# Mutational analysis of a nanobody designed against FliW

The target is the flagellar assembly factor FliW from Actinomycetes. The binding site combines an acidic loop, a largely hydrophobic surface formed by strands and neighboring loops, and the C-terminal end of the chain shown.

Target sequence: MSLAPAHVHPVAPLPGLPEHLEFSLDGLDDDGILFALRSLADPAVRLFVVRPEAFFDGYAPGADADTREALALGEGDDPLLFVVVNPGAKGTPTTANLLAPVMVNPSTGAAAQVVLDGWPLRAPLG

Starting nanobody (VHH) sequence: DVQLQASGGGSVQAGGSLRLSCVASQNLSSLNVLGWYRQVPGSQRERVALIYEGITLYAGSVEGRFTISRDNAKNSIYLQMNNLKPEDSAVYYCRAEDKNSYWGQGTQVTVSS

Predicted structure:
Amino acid sequence: MSLAPAHVHPVAPLPGLPEHLEFSLDGLDDDGILFALRSLADPAVRLFVVRPEAFFDGYAPGADADTREALALGEGDDPLLFVVVNPGAKGTPTTANLLAPVMVNPSTGAAAQVVLDGWPLRAPLG
Amino acid sequence: DVQLQASGGGSVQAGGSLRLSCVASQNLSSLNVLGWYRQVPGSQRERVALIYEGITLYAGSVEGRFTISRDNAKNSIYLQMNNLKPEDSAVYYCRAEDKNSYWGQGTQVTVSS
């Protein structure tokens, strides 16, 4: 598992967060599973993300050519995958957005949220 | 230092339920990540469940059967274990993390077929 960069900068604004261009990517647990993506401009703006391979067998989407170019990924380099997780309302499970992973160039911190096809927007974590 | 005291283990038949409890010596609201781990002799300790600010994460082997929760008023962390299987037999440890990691002493769960 490649080391996650300490800072992340989306190459285009993340949906719903147009004025947030730089984030810290903070590990929250010692096992490197749960992270907070916190805006440097306003730390109260934060998303929680996980490495999806720890939870979802067979979920290994690759970056297409446009995404590889946008992230400046070298030939043979793979992006890190993160998926946004949300706590449910009371009594509902935590879910992960498998439809739109955040792909990160581990060398530079360049990031993009990429909309896929055929994956659920709210996959139960388990 | 935070001290954690785990309890609630025991012997149960397959399909049964147990509720593990873990009491912290200090206010849980000052701790970041809370969790339950388990260990079978000869194996490494494996993560079973974590909870952080309403986010819950579970190992795939226990998904849908186990529920982690916290009660800050009682300084307690819980693991509700339903539909237990013989492969769930292990010593279960609670864990609390801030800048440091704190472990409970463990409680044995034994599931017979």
């Amino acid at each position: 598992m490649s080391l996650a960069p300490a800072h992340v900068h989306p190459v285009a604004p993340l949906p719903g967060l147009p004025e947030h261009l730089e984030f810290s990517l903070d590990g929250l647990d010692d096992d490197g599973i749960l992270f907070a993506l916190r805006s440097l401009a306003d730390p109260a703006v934060r998303l929680f993300v996980v490495r999806p391979e720890a939870f979802f067998d067979g979920y290994a989407p690759g970056a297409d050519a446009d995404t590889r170019e946008a992230l400046a990924l070298g030939e043979g380099d793979d992006p890190l995958l993160f998926v946004v997780v949300n706590p449910g309302a009371k009594g509902t499970p935590t879910t992960a957005n498998l439809l739109a992973p955040v792909m990160v160039n581990p060398s530079t911190g360049a990031a993009a949220q990429v909309v896929l096809d055929g994956w659920p927007l709210r996959a139960p974590l388990g | 230092d935070v001290q954690l005291q785990a309890s609630g283990g025991g012997s149960v038949q397959a399909g049964g339920s147990l509720r593990l409890s873990c009491v912290a010596s200090q206010n849980l609201s000052s701790l970041n990540v809370l969790g339950w781990y388990r260990q079978v002799p000869g194996s490494q300790r494996e993560r079973v469940a974590l909870i952080y600010e309403g986010i819950t994460l579970y190992a795939g082997s226990v998904e849908g059967r186990f529920t982690i929760s916290r009660d800050n008023a009682k300084n307690s962390i819980y693991l509700q274990m339903n539909n237990l299987k013989p492969e769930d037999s292990a010593v279960y440890y609670c864990r609390a993390e801030d800048k440091n990691s704190y472990w409970g002493q463990g409680t044995q769960v034994t599931v017979s077929s």

Residues are numbered sequentially along each chain, not by an antibody scheme. All structures and effects on binding are computed, and none has been tested experimentally. Each step mutates the reference, meaning the best design so far, and is compared with it. Mutations are carried forward only where stated.

1. Y58N/R95Y replaces binder Tyr58 in CDR2, which rests against target Gly126, and binder Arg95 in CDR3, which forms a salt bridge with target Asp30. Applied to this binder, the pair is predicted to be highly detrimental to binding. No reliable complex is obtained. Removing a positive charge beside the acidic loop is a plausible cause, although the two effects are not separated.

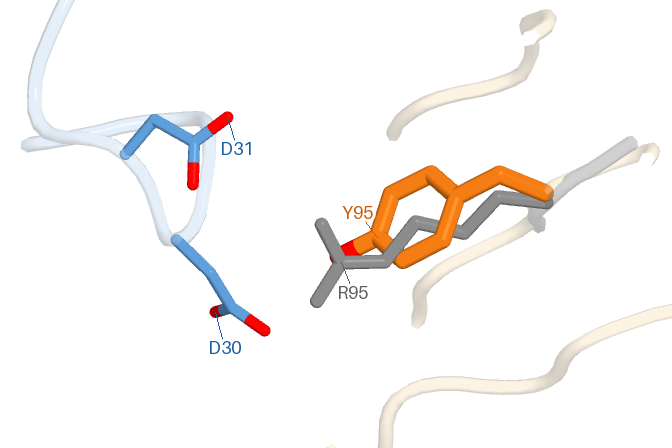
R95Y overlaid on the reference pose near target Asp30 and Asp31, with the old side chain gray, the new one orange and target residues blue. Each close-up shows one of several predicted models, with close polar atoms joined by dashes; the text counts only contacts that most of the models share.

2. E97D shortens binder Glu97 in CDR3, which contacts target Asp29 and hydrogen-bonds to the backbone of target Asp30, close to that residue's negative charge. The variant is predicted to bind better and becomes the reference. Asp97 loses the hydrogen bond and remains near the like charge. Target Asp30 gains a hydrogen bond from binder Ser101 and loses its salt bridge with binder Arg95, while binder Leu50 shifts from target Asp29 to Ile33. The benefit may come from this rearrangement around the loop.

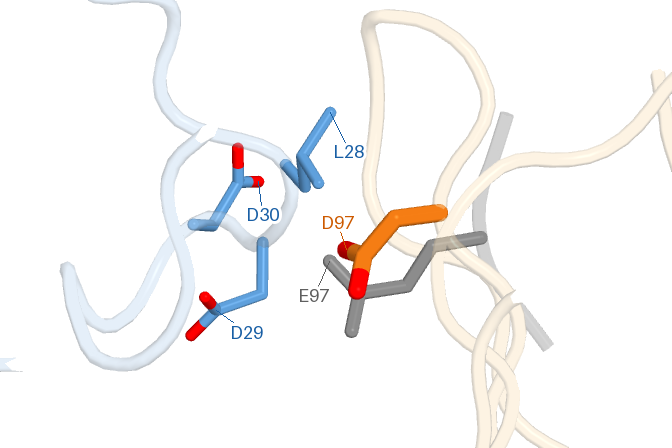
E97D beside target Leu28, Asp29 and Asp30.

3. I55L/K99G alters binder Ile55 in CDR2, which sits against target Leu34, Phe48, Val85, Asn86, Pro87 and Thr94, and binder Lys99 in CDR3, which grazes target Asp30. The expected effect on affinity is strongly detrimental. The variant cannot be placed with confidence. Leucine's different branching may fit the patch less well, or glycine may loosen CDR3 while removing a favorable charge.

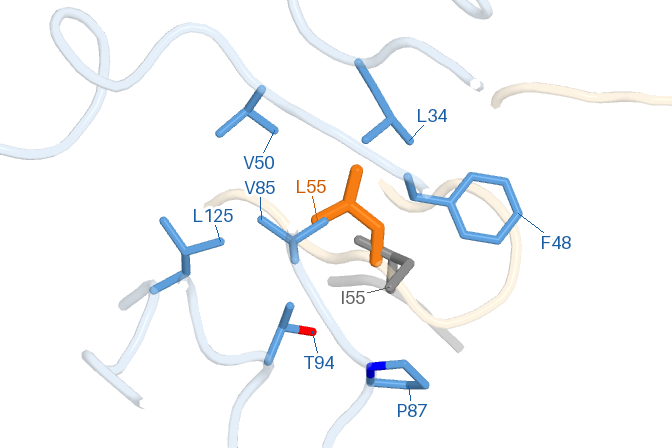
I55L overlaid on the reference pose among target Leu34, Phe48, Val85 and Pro87.

4. I55Y alone puts an aromatic ring in place of binder Ile55, on the same mostly nonpolar patch. According to the model, it likely diminishes binding. Tyr55 keeps target Phe48, Val85, Asn86 and Pro87 but loses Leu34 and Thr94, and binder Tyr37 no longer hydrogen-bonds to target Asp31. The bulkier ring probably shifts the binder enough to disturb its hold on the acidic loop.

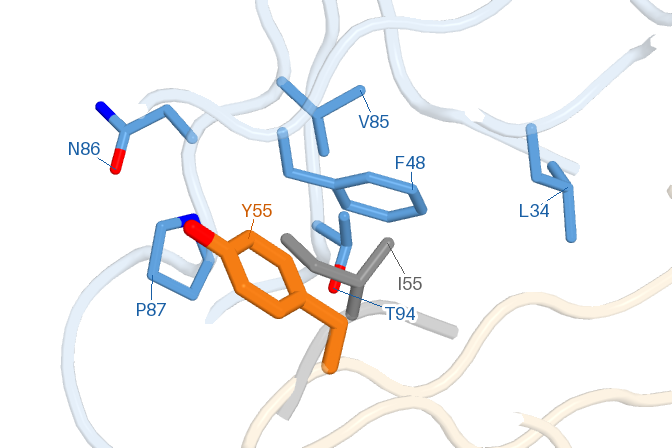
I55Y with target Leu34, Phe48, Pro87 and Thr94.

5. V33I/S101P enlarges binder Val33 in CDR1, which touches target Leu28 and Asp29, and replaces binder Ser101, a hydrogen-bond partner of target Asp30. Our model suggests that the pair severely hinders recognition of the target. No dependable binding geometry emerges. Proline has neither a hydroxyl nor a backbone NH to offer the aspartate, and isoleucine may crowd the loop, so either could be responsible.

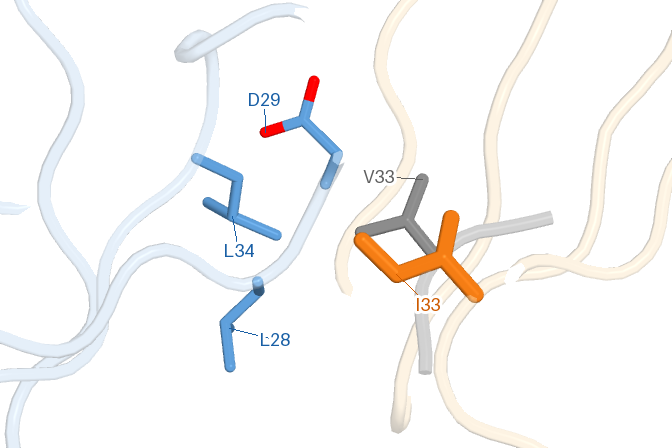
V33I beside target Leu28, Asp29 and Leu34.

6. I55H/D97L changes binder Ile55, on the patch around target Phe48, and binder Asp97, next to target Asp29 and Asp30. The combination is predicted to be very harmful to binding, and its contacts cannot be assigned. Any relief of charge repulsion by leucine is presumably outweighed by placing a polar ring on a nonpolar patch, a nonpolar group beside carboxylates, or both.

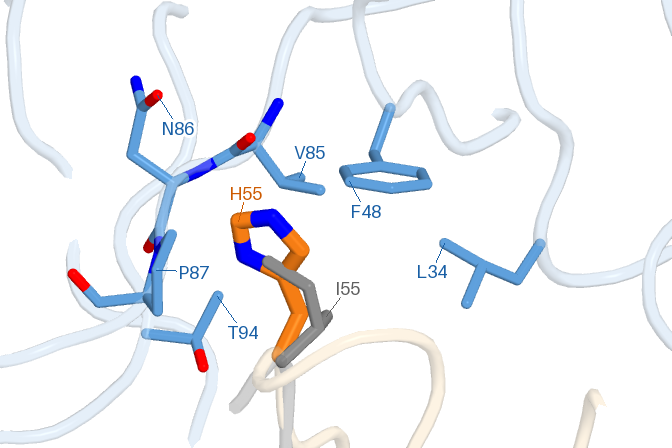
I55H overlaid on the reference pose near target Phe48, Val85 and Pro87.

7. Y52F/L57Y changes two CDR2 residues. Binder Tyr52 lies against target Leu28, Leu34 and Phe48, and binder Leu57 against target Leu34, Val50, Phe55 and Leu125. For this variant, the modeled interface binds far worse, with no well-defined orientation. Tyrosine may be too large for the space that leucine fills, though loss of the Tyr52 hydroxyl could also matter.

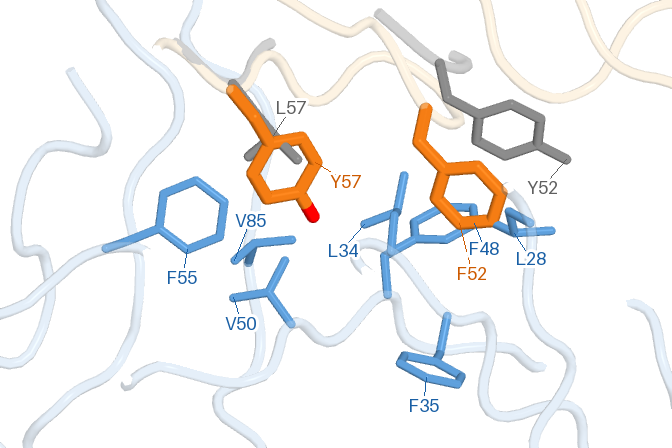
Y52F/L57Y overlaid on the reference pose with target Leu28, Leu34, Phe48, Val50 and Phe55.

8. Y52S/I55L removes the ring of binder Tyr52 and moves the branch point of binder Ile55, both of which contact target Leu34 and Phe48. The predicted effect on affinity is detrimental. Ser52 hardly reaches the ring's former partners, and Leu55 loses target Asn86 and Thr94. Binder Glu53 gains a salt bridge with target Arg38, but binder Tyr37 loses its bond to target Asp31. Reduced hydrophobic packing is the likely cost.

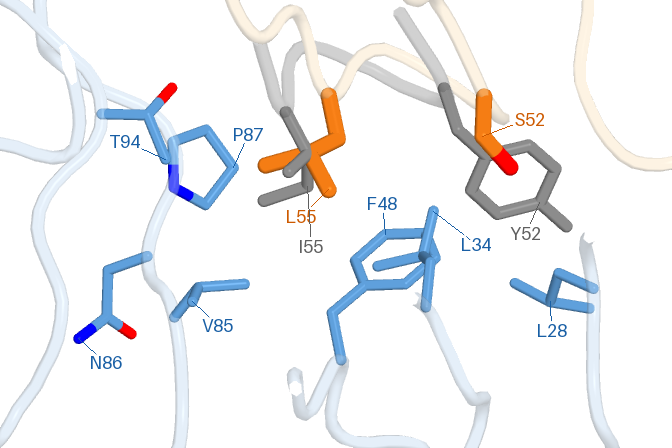
Y52S/I55L with target Leu28, Leu34, Phe48 and Pro87.

9. V33A/T56G trims binder Val33, beside target Leu28 and Asp29, and binder Thr56 in CDR2, which makes backbone and side-chain hydrogen bonds with target Thr94. From what the model says, the pair likely enhances binding, and it joins E97D in the reference. Ala33 forms a backbone-to-backbone hydrogen bond with target Leu28 and still touches Asp29, while Gly56 keeps the backbone bond to target Thr94. Smaller side chains may let the main chains approach more closely, but neither mutation can be credited alone.

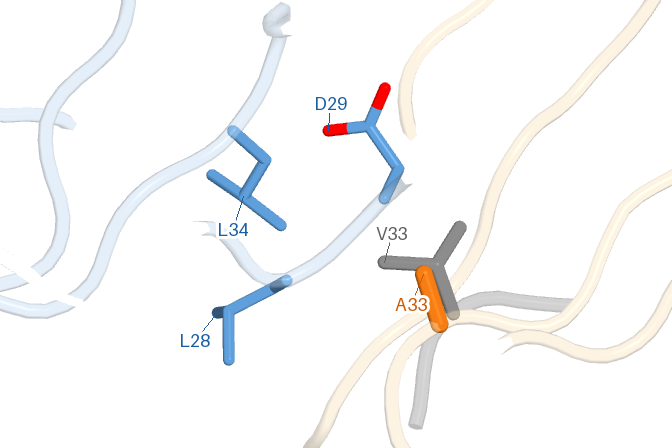
V33A beside target Leu28, Asp29 and Leu34.

10. R95N replaces binder Arg95, which in the current reference forms a salt bridge with target Asp31. Our model suggests that it greatly impairs recognition. No trustworthy complex results. Asparagine is short and neutral, so the loss probably reflects a need for positive charge that reaches the acidic loop.

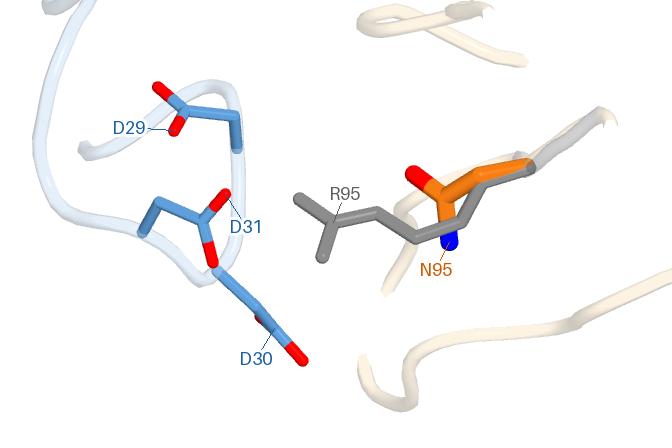
R95N overlaid on the reference pose near target Asp29, Asp30 and Asp31.

11. R95Y exchanges the same partner of target Asp31 for a large aromatic residue. Applied to this binder, it is predicted to be strongly detrimental to binding, and the placement is again uncertain. Bulk and a hydroxyl apparently cannot substitute for the charge. This mutation may therefore be enough to explain step 1.

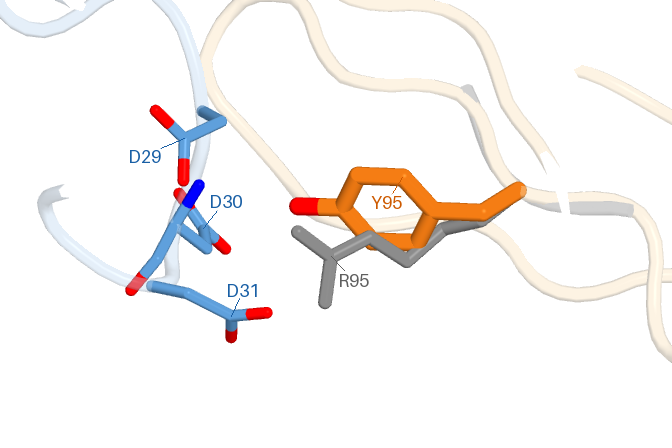
R95Y overlaid on the reference pose near target Asp29, Asp30 and Asp31.

12. A33F/R95Y puts aromatic rings at binder Ala33, backbone-bonded to target Leu28, and binder Arg95, paired with target Asp31. The variant is computed to bind far worse, and no credible interface is found. R95Y is damaging by itself, so the result shows only that phenylalanine does not rescue it.

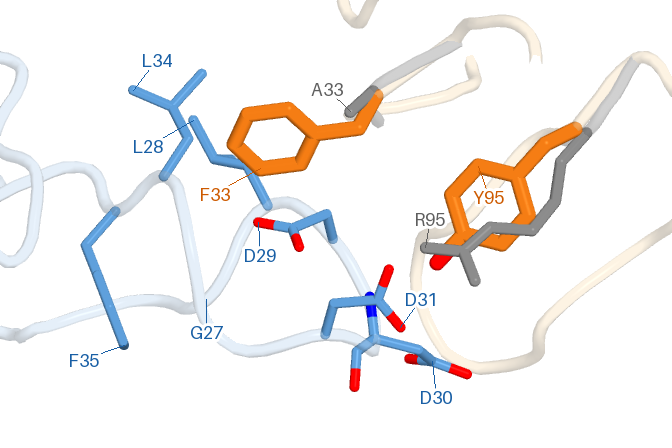
A33F/R95Y overlaid on the reference pose along target Gly27 to Asp31.

13. A33N/I55M makes binder Ala33, next to target Leu28 and Asp29, larger and polar, and gives binder Ile55, on the target's Phe48 patch, an unbranched replacement. The expected effect on affinity is a large loss. The new contacts are unresolved. Asparagine may obstruct the close backbone approach, and flexible methionine may pack less snugly than isoleucine.

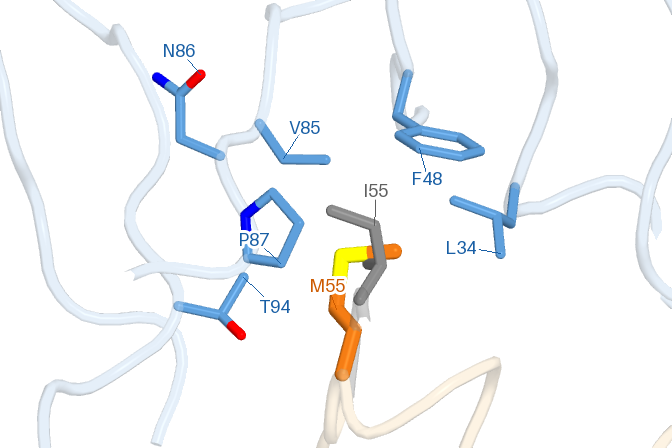
I55M with target Leu34, Phe48, Val85 and Pro87.

14. E53Q/G56L neutralizes binder Glu53 in CDR2, which forms a salt bridge with target Arg46, and adds a side chain to binder Gly56, backbone-bonded to target Thr94. The model indicates that the pair likely weakens binding sharply, leaving no clear bound arrangement. The lost ion pair and crowding by leucine are both possible causes.

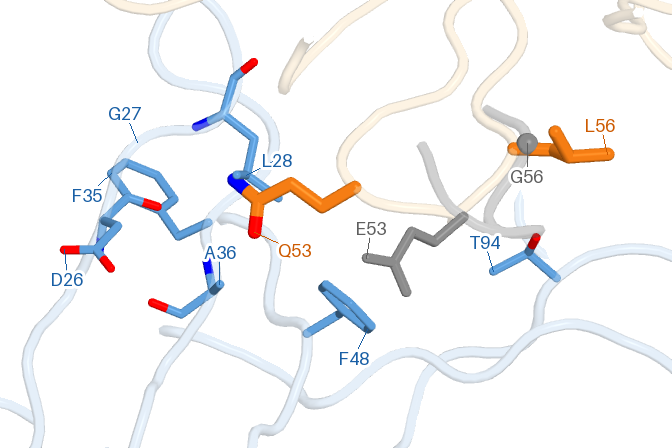
E53Q/G56L overlaid on the reference pose with target Asp26, Leu28, Phe48 and Thr94.

15. G54D/Y58S alters two lightly engaged CDR2 residues. Binder Gly54 only brushes target Pro87 and Thr94, and binder Tyr58 now scarcely meets target Phe55 and Gly126. Our model suggests that the pair enhances recognition, and both mutations enter the reference. Asp54 rests on target Pro87 and Ser58 forms a backbone-to-backbone hydrogen bond with target Leu125. Target Thr94 trades its contact with binder Ile55 for one with binder Leu57, and Ile55 also leaves target Val85. The gain may reflect a better-seated CDR2, to which either mutation could contribute.

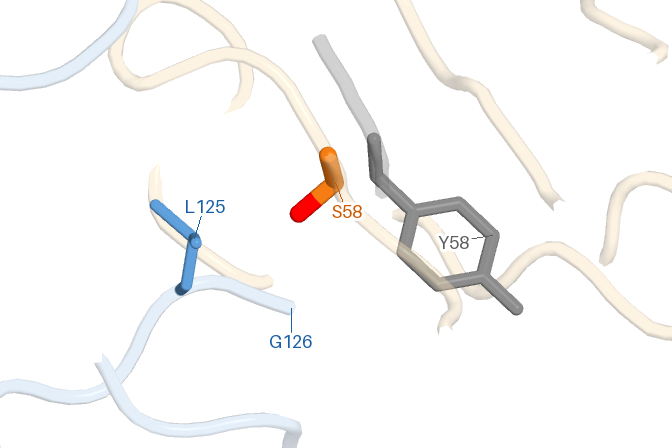
Y58S beside target Leu125 and Gly126.

16. I55T/S58N replaces binder Ile55, now against target Phe48, Asn86 and Pro87, and binder Ser58, bonded to target Leu125. The pair is predicted to be highly detrimental to binding and yields no reliable complex. Threonine keeps isoleucine's branching but offers less nonpolar surface, which may weaken packing. Asparagine might also disturb the backbone pairing.

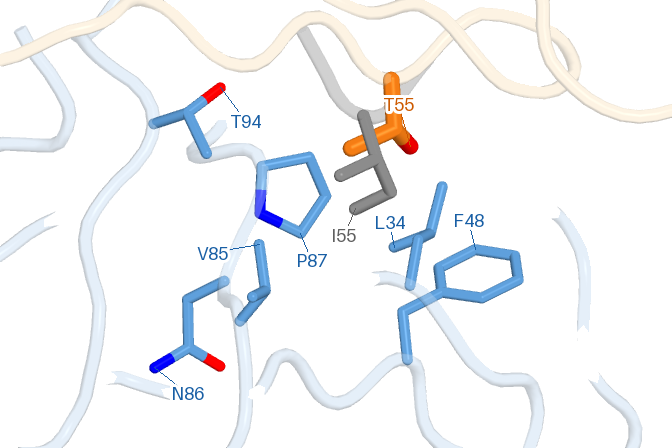
I55T with target Phe48, Asn86 and Pro87.

The best design is that of step 15, which carries V33A/G54D/T56G/Y58S/E97D. It is predicted to bind far better than the starting nanobody, and its interface is modeled with confidence.

Final sequence: DVQLQASGGGSVQAGGSLRLSCVASQNLSSLNALGWYRQVPGSQRERVALIYEDIGLSAGSVEGRFTISRDNAKNSIYLQMNNLKPEDSAVYYCRADDKNSYWGQGTQVTVSS

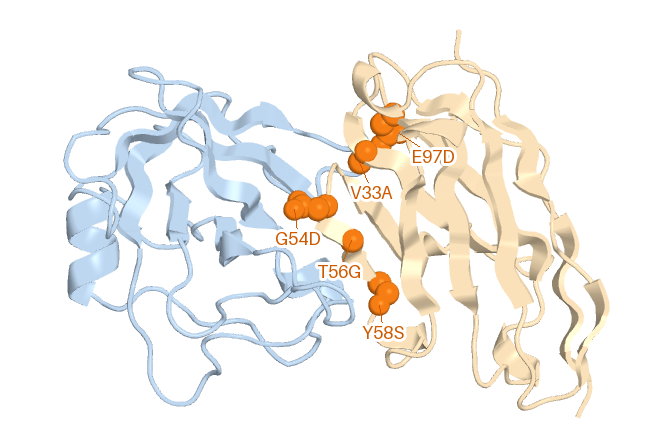
The final complex, with the target pale blue, the binder pale orange and side chains that differ from the start as orange spheres.

At the target's acidic loop, the predictions favor a long, positive side chain at binder position 95. Binder Arg95 and framework Arg47 form salt bridges with target Asp31, while binder Tyr37 and Ser101 hydrogen-bond to target Asp31 and Asp30, respectively. Aspartate is preferred to glutamate at binder position 97. On the hydrophobic surface, the favored binder keeps aromatic Tyr52 and aliphatic Ile55 and Leu57, with Glu53 nearby to pair with target Arg46. Small residues at binder positions 33, 56 and 58 accompany backbone hydrogen bonds to target Leu28, Thr94 and Leu125, and binder Asp54 adds contact with target Pro87.

The predictions argue most directly against a neutral residue at binder position 95 and tyrosine at 55. They also disfavor other replacements of Ile55, added bulk at 33, 56 or 57, loss of the ring at 52 or the charge at 53, and proline at 101, although these cautions rest on paired mutations.